# A minibinder against a helix and strand of a bacterial acetyltransferase

The binder covered a patch of a bacterial acetyltransferase made up of one exposed helix, the strand that follows it and a few neighboring loops. The structures described here were predicted, and every outcome reflects a computed assessment of the interface rather than a measurement.

Target sequence: MTFLHLRPGRGAVDQPDLVRIWRRAVDATHDFLAPADRDEIQAKLATDYLPAVTLTVAERAGAPVGFSGVAGDGLEMLFVDPDSRGSGVGTALLEQAITEQGVRRVEVNEQNPAATGFYLHRGFEIVGRSDTDADGRAYPLLRLRLRGSGPLA

Starting binder, 91 residues: KDELILKYFKYILERGEPNAAVLLLQFIKDNVKDYDDDIDDVLELLDKLEEEADEFRKTIGDDPEDVEAYKKMKKIIEEARKITEKKRAAQ

Here is the predicted structure of the unmutated complex.
Amino acid sequence: MTFLHLRPGRGAVDQPDLVRIWRRAVDATHDFLAPADRDEIQAKLATDYLPAVTLTVAERAGAPVGFSGVAGDGLEMLFVDPDSRGSGVGTALLEQAITEQGVRRVEVNEQNPAATGFYLHRGFEIVGRSDTDADGRAYPLLRLRLRGSGPLA
Amino acid sequence: KDELILKYFKYILERGEPNAAVLLLQFIKDNVKDYDDDIDDVLELLDKLEEEADEFRKTIGDDPEDVEAYKKMKKIIEEARKITEKKRAAQ
Repeated sequence: MTFLHLRPGRGAVDQPDLVRIWRRAVDATHDFLAPADRDEIQAKLATDYLPAVTLTVAERAGAPVGFSGVAGDGLEMLFVDPDSRGSGVGTALLEQAITEQGVRRVEVNEQNPAATGFYLHRGFEIVGRSDTDADGRAYPLLRLRLRGSGPLA
Repeated sequence: KDELILKYFKYILERGEPNAAVLLLQFIKDNVKDYDDDIDDVLELLDKLEEEADEFRKTIGDDPEDVEAYKKMKKIIEEARKITEKKRAAQ
């Protein structure tokens, strides 16, 4: 088993790998997203979305296999290459984000119940819902918050 | 956290989205071998999920999509139970 290593993102140097991981993950887990919407989001990923967050990259054998993006106390991105799913990458990224970056909240597509299950198992709870995503597309979101994050336990 | 997953499963079924419930169960099955949780707590969660699926079955008629989703739920839960029981037997 190859060891997992977490490191800070390196901006433009990482962008091709992170865009590839994002697209592979989305194609595997986001069947509900229209292809045109995936293309539009992908086109903005390097220029708009990745630069707006603090990136942590998960590596295995020197190759990126997943990443997280944090803004404030929010986990804005968490994506794992499909070939590395079920091997602890997502958990390691989430735990690092919680313990080192102060993450307490995440939004999840309602149409992706596996992602919701992942966060619920890690102690997040559903606290809200919206009918649309942040761009107004008809992709409902669930708002999750880490249980116990209001009063520190 | 088992309570949160069960509550969410109930919510999905109450909204009439059994295929989403199937996807949640498939996620659980695919990851259950790697859970750090107490094996007996995982088995109890699976039993409670099955009870909720069986309650769902009582509320649907003969709609082919709903019946198919119910059958998938039962199969996935049993598969997850077998994986979990293998872990206990290996202790």

In the starting model, the binder's first helix laid Leu4, Ile5 and Tyr8 around target Leu120. Its second helix ran along the target helix, and the following loop reached target His121. Each round changed the parent, meaning the best design up to that point.

## The N-terminus and the loop beside target His121

In round 1, Lys1Ser improved the modelled interface. The binder's terminal lysine had rested against target His121, whereas the serine made a main-chain hydrogen bond to the backbone of target Leu120. Binder Ile5 lost its contact with that leucine, but the shorter terminal side chain may have let the backbone settle closer. Ser1 was carried forward.

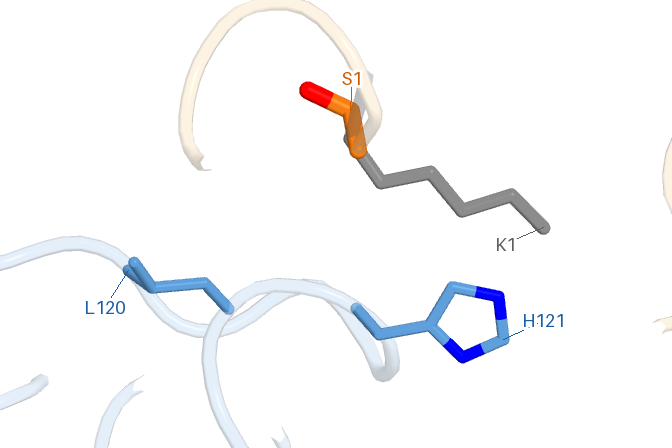
Lys1Ser beside target Leu120 and His121, with the old side chain in gray, the new one in orange and target residues in blue. In every panel, a dashed line is a polar contact in that particular model; the text goes by what most predictions agree on, which may be fewer bonds.

Predicted affinity decreased sharply with Asp37Gly in round 2. This loop aspartate had formed a hydrogen bond with target His121, and without it the binder could not be placed reliably. Glycine both removes the carboxylate and loosens the backbone, and either could have contributed.

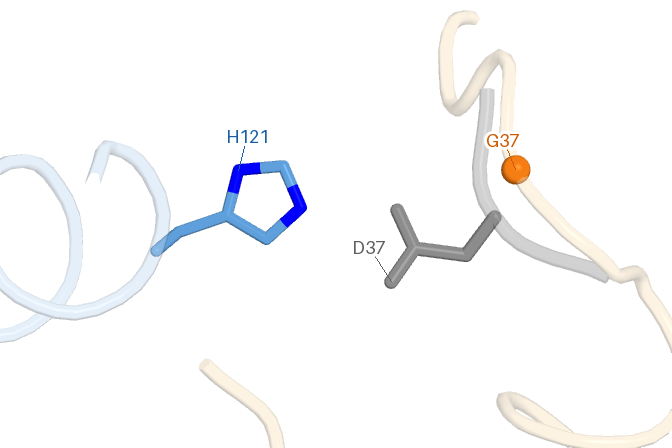
Asp37Gly near target His121, with the variant laid onto the parent's pose.

## The margins of the patch

Round 3, Asn31Ser, left the modelled interface about as good as before. The asparagine, in the second helix, had only grazed target Gly86, and the serine found no lasting partner. A salt bridge appeared between binder Glu3 and target Arg147 without evident benefit, and the parent was kept.

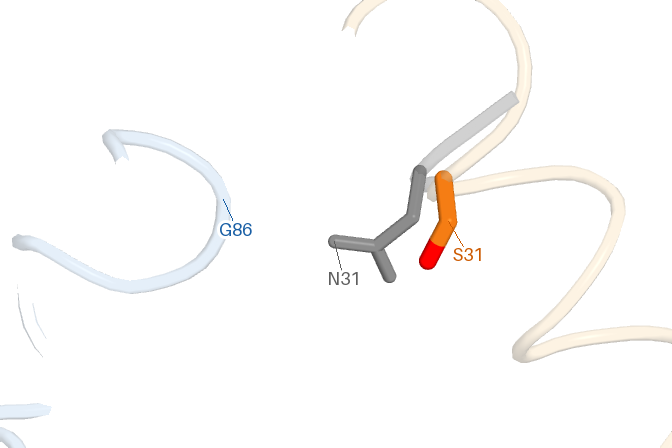
Asn31Ser near target Gly86.

Leu4Val, in round 4, was computed to be unfavorable. From the first helix, leucine had touched target Leu120 and Glu125, while valine reached only Leu120. The hydrogen bond from binder Asp37 to target His121 also disappeared. Valine branches close to the backbone and suits helices less well, which may have shifted how the binder sat.

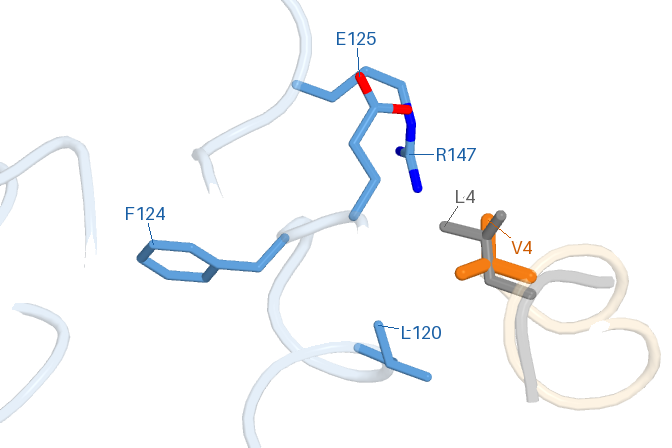
Leu4Val with target Leu120, Phe124, Glu125 and Arg147.

## Along the target helix

The modelled interface deteriorated with Tyr35Leu in round 5. Like the tyrosine, the leucine in this loop lay against target His121, and it even added a hydrogen bond through the backbone. Binder Asp37, however, lost its bond to the same histidine. A flat ring may support that arrangement better than a branched aliphatic group.

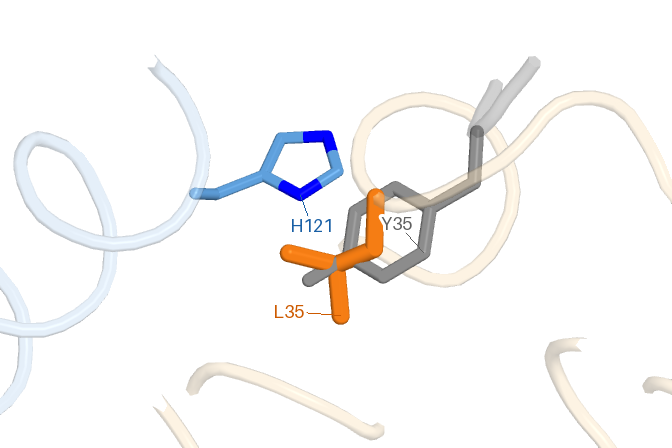
Tyr35Leu beside target His121.

Round 6 tried Asp37Ala, which was computed to be strongly unfavorable. Alanine cannot make the side-chain hydrogen bond to target His121, and again no dependable binding mode emerged. Since alanine lacks glycine's flexibility, the missing carboxylate was the likelier cause of both results.

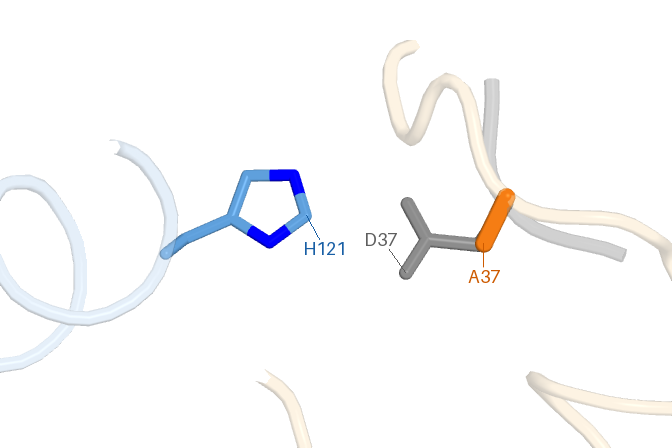
Asp37Ala beside target His121.

With Leu24Phe in round 7, predicted affinity decreased steeply. The leucine, in the second helix, had sat against target Pro113, and the variant's position on the target was uncertain. The larger, stiffer ring perhaps did not fit there, although no trustworthy structure was available to show a clash.

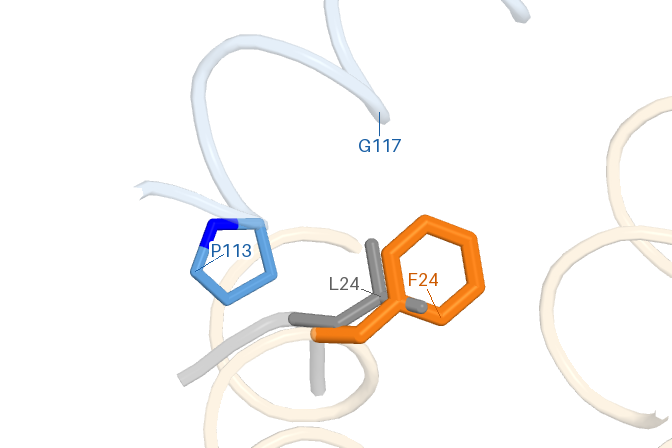
Leu24Phe with target Pro113 and Gly117.

With Phe27Trp in round 8, predicted affinity increased. One turn further along the second helix, phenylalanine had covered target Ala114, Gly117 and Phe118, and tryptophan kept these contacts while extending to His121. The small alanine and glycine probably leave a shallow shelf that suits a broad indole. Elsewhere, binder Glu3 gained a salt bridge to target Arg147, binder Leu4 reached target Gly123, and binder Ile5 returned to target Leu120. Trp27 joined Ser1 in the parent.

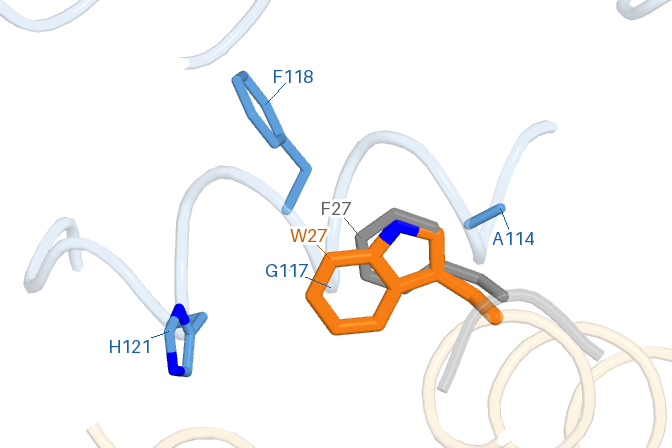
Phe27Trp with target Ala114, Gly117, Phe118 and His121.

## Either end of the target helix

Arg15Ala made the modelled interface deteriorate severely in round 9. The arginine, in the first helix, had formed a salt bridge with target Glu110, despite the nearby positive charge of target Arg129. The alanine variant had no convincing placement, suggesting that the attraction had mattered more than any repulsion.

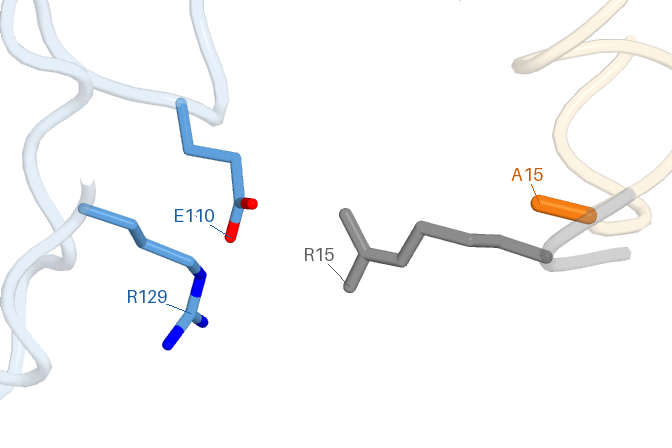
Arg15Ala with target Glu110 and Arg129.

Round 10 introduced Tyr35Trp, and the modelled interface improved greatly. Both rings lay against target His121 and no new partner appeared, so the contacts alone did not explain the size of the gain. The indole may cover the histidine more fully, consistent with leucine faring worse than either aromatic residue. Trp35 was carried forward.

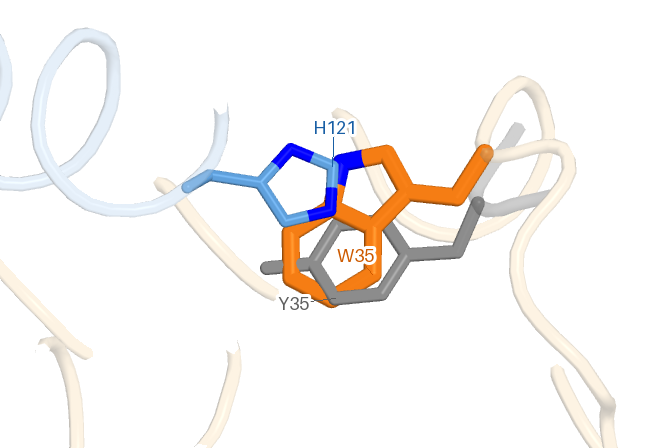
Tyr35Trp beside target His121.

Ser1Arg, in round 11, decreased predicted affinity. In this parent, the serine made main-chain hydrogen bonds with target Leu120 and His121 and also bonded to target Arg147. Arginine held none of these, and binder Leu4 lost touch with target Gly123. As with the original lysine, a long cationic side chain seemed poorly suited to a terminus near a target arginine.

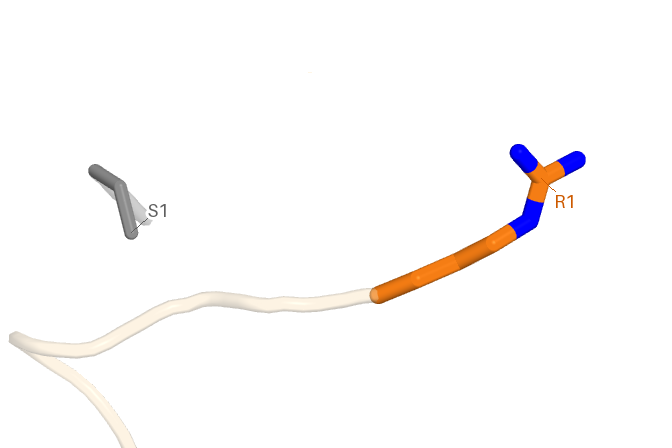
Ser1Arg, with the parent binder laid onto the variant's pose.

## The binder's periphery

Lys33Glu was computed to be roughly neutral in round 12 and was not kept. The lysine, late in the second helix, had just brushed target Gly86, and the glutamate made no persistent contact. Charge apparently counted for little this far out.

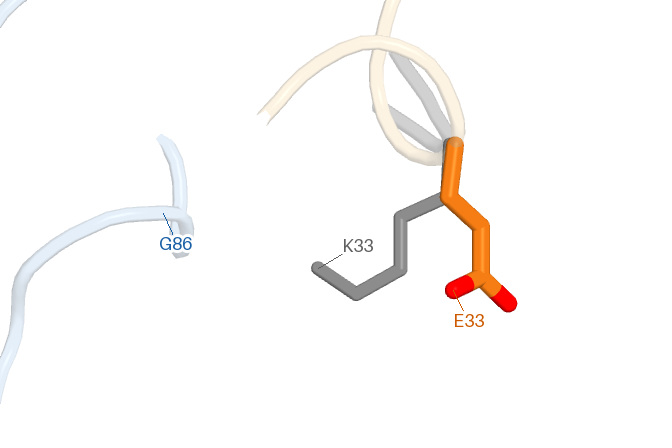
Lys33Glu near target Gly86.

Round 13 made the opposite charge swap, Glu51Lys, and predicted affinity hardly moved. Neither residue at this third-helix position engaged the target consistently, so the parent stood.

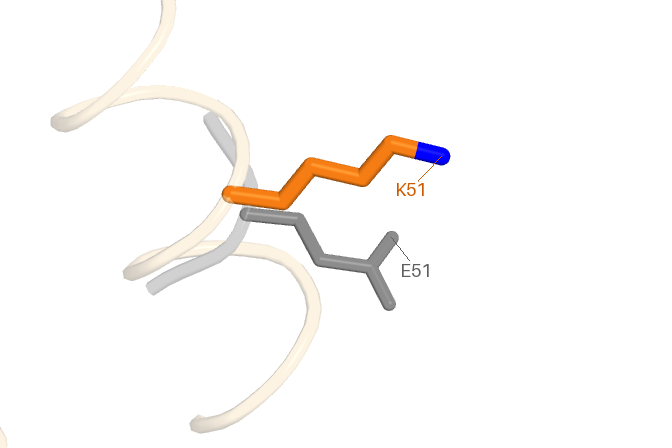
Glu51Lys in the binder's third helix.

## The helix face and its flanks

In round 14, Trp27Ile was computed to be highly unfavorable. The indole had spanned target Ala114, Gly117, Phe118 and His121, whereas the isoleucine variant gave no well-defined complex. A compact, branched side chain presumably could not cover the shelf as phenylalanine and tryptophan had.

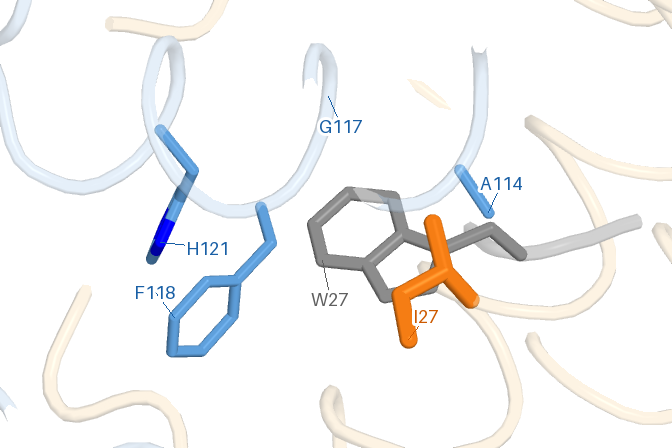
Trp27Ile with target Ala114, Gly117, Phe118 and His121.

Predicted affinity was essentially unchanged by Leu4Ala in round 15, and the parent was retained. Leucine had touched target Leu120, Gly123, Glu125 and Arg147, while alanine kept only Leu120. Binder Ser1 also lost its backbone bond to target His121, and binder Glu3 its salt bridge to target Arg147. These contacts therefore looked dispensable here. Valine's earlier penalty may have reflected its shape more than its size, since alanine suits helices well, although the two mutations were made in different parents.

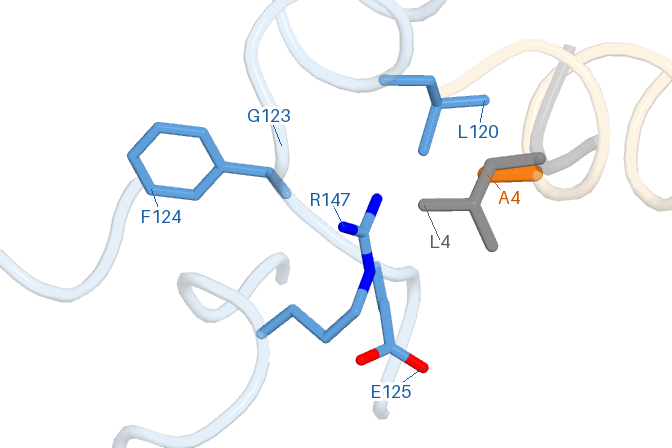
Leu4Ala with target Leu120, Gly123, Phe124, Glu125 and Arg147.

Round 16, Lys33Arg, made no appreciable difference to the modelled interface and was not carried forward. The lysine's faint contact with target Gly86 lapsed, as it had with glutamate, again suggesting a position that contributed little.

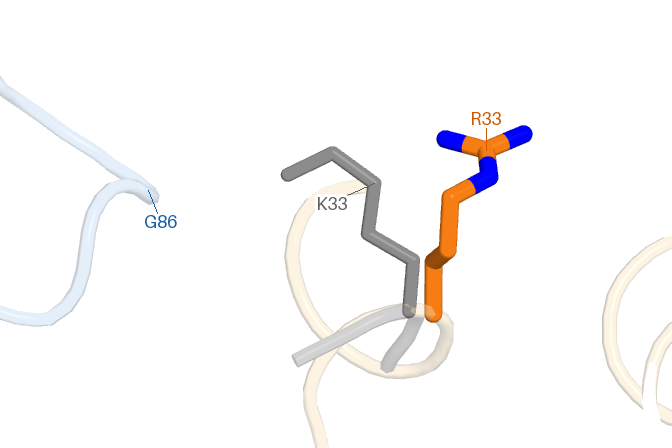
Lys33Arg near target Gly86.

## What this surface wants from a binder

The best design was Lys1Ser + Phe27Trp + Tyr35Trp. Its interface was predicted with confidence and was greatly improved over that of the starting binder.

Its sequence: SDELILKYFKYILERGEPNAAVLLLQWIKDNVKDWDDDIDDVLELLDKLEEEADEFRKTIGDDPEDVEAYKKMKKIIEEARKITEKKRAAQ

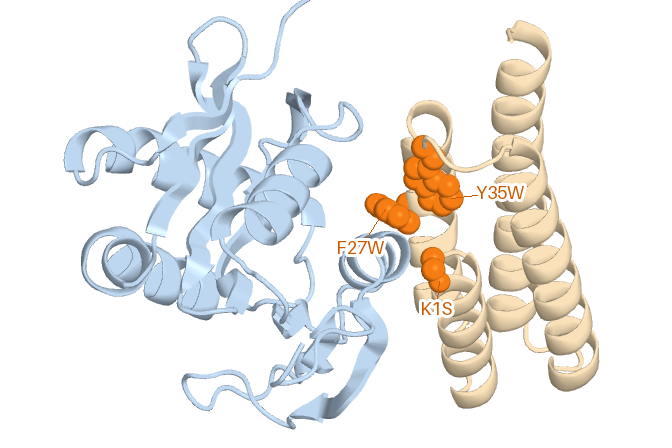
The whole final complex, with the target in pale blue, the binder in pale orange and the side chains that differ from the start as orange spheres.

The predictions favored a binder that surrounds target His121 and covers the helix face leading up to it. That meant broad aromatic rings at binder positions 27 and 35, with tryptophan the best of those tried, and a hydrogen-bonding aspartate at 37. At position 1, a small serine whose backbone could pair with the target's was preferred to lysine or arginine. Binder Ile5, Tyr8 and Leu23 supplied further packing around target Leu120 and Pro113, though they were never varied.

The predictions also favored keeping binder Leu24 and Arg15, even though neither was among the steady contacts of the final model. They disfavored aliphatic replacements at 27 and 35, loss of the carboxylate at 37, phenylalanine at 24 and valine at 4, where alanine was tolerated. Binder positions 31, 33 and 51 accepted the polar substitutions tried with little change in predicted affinity.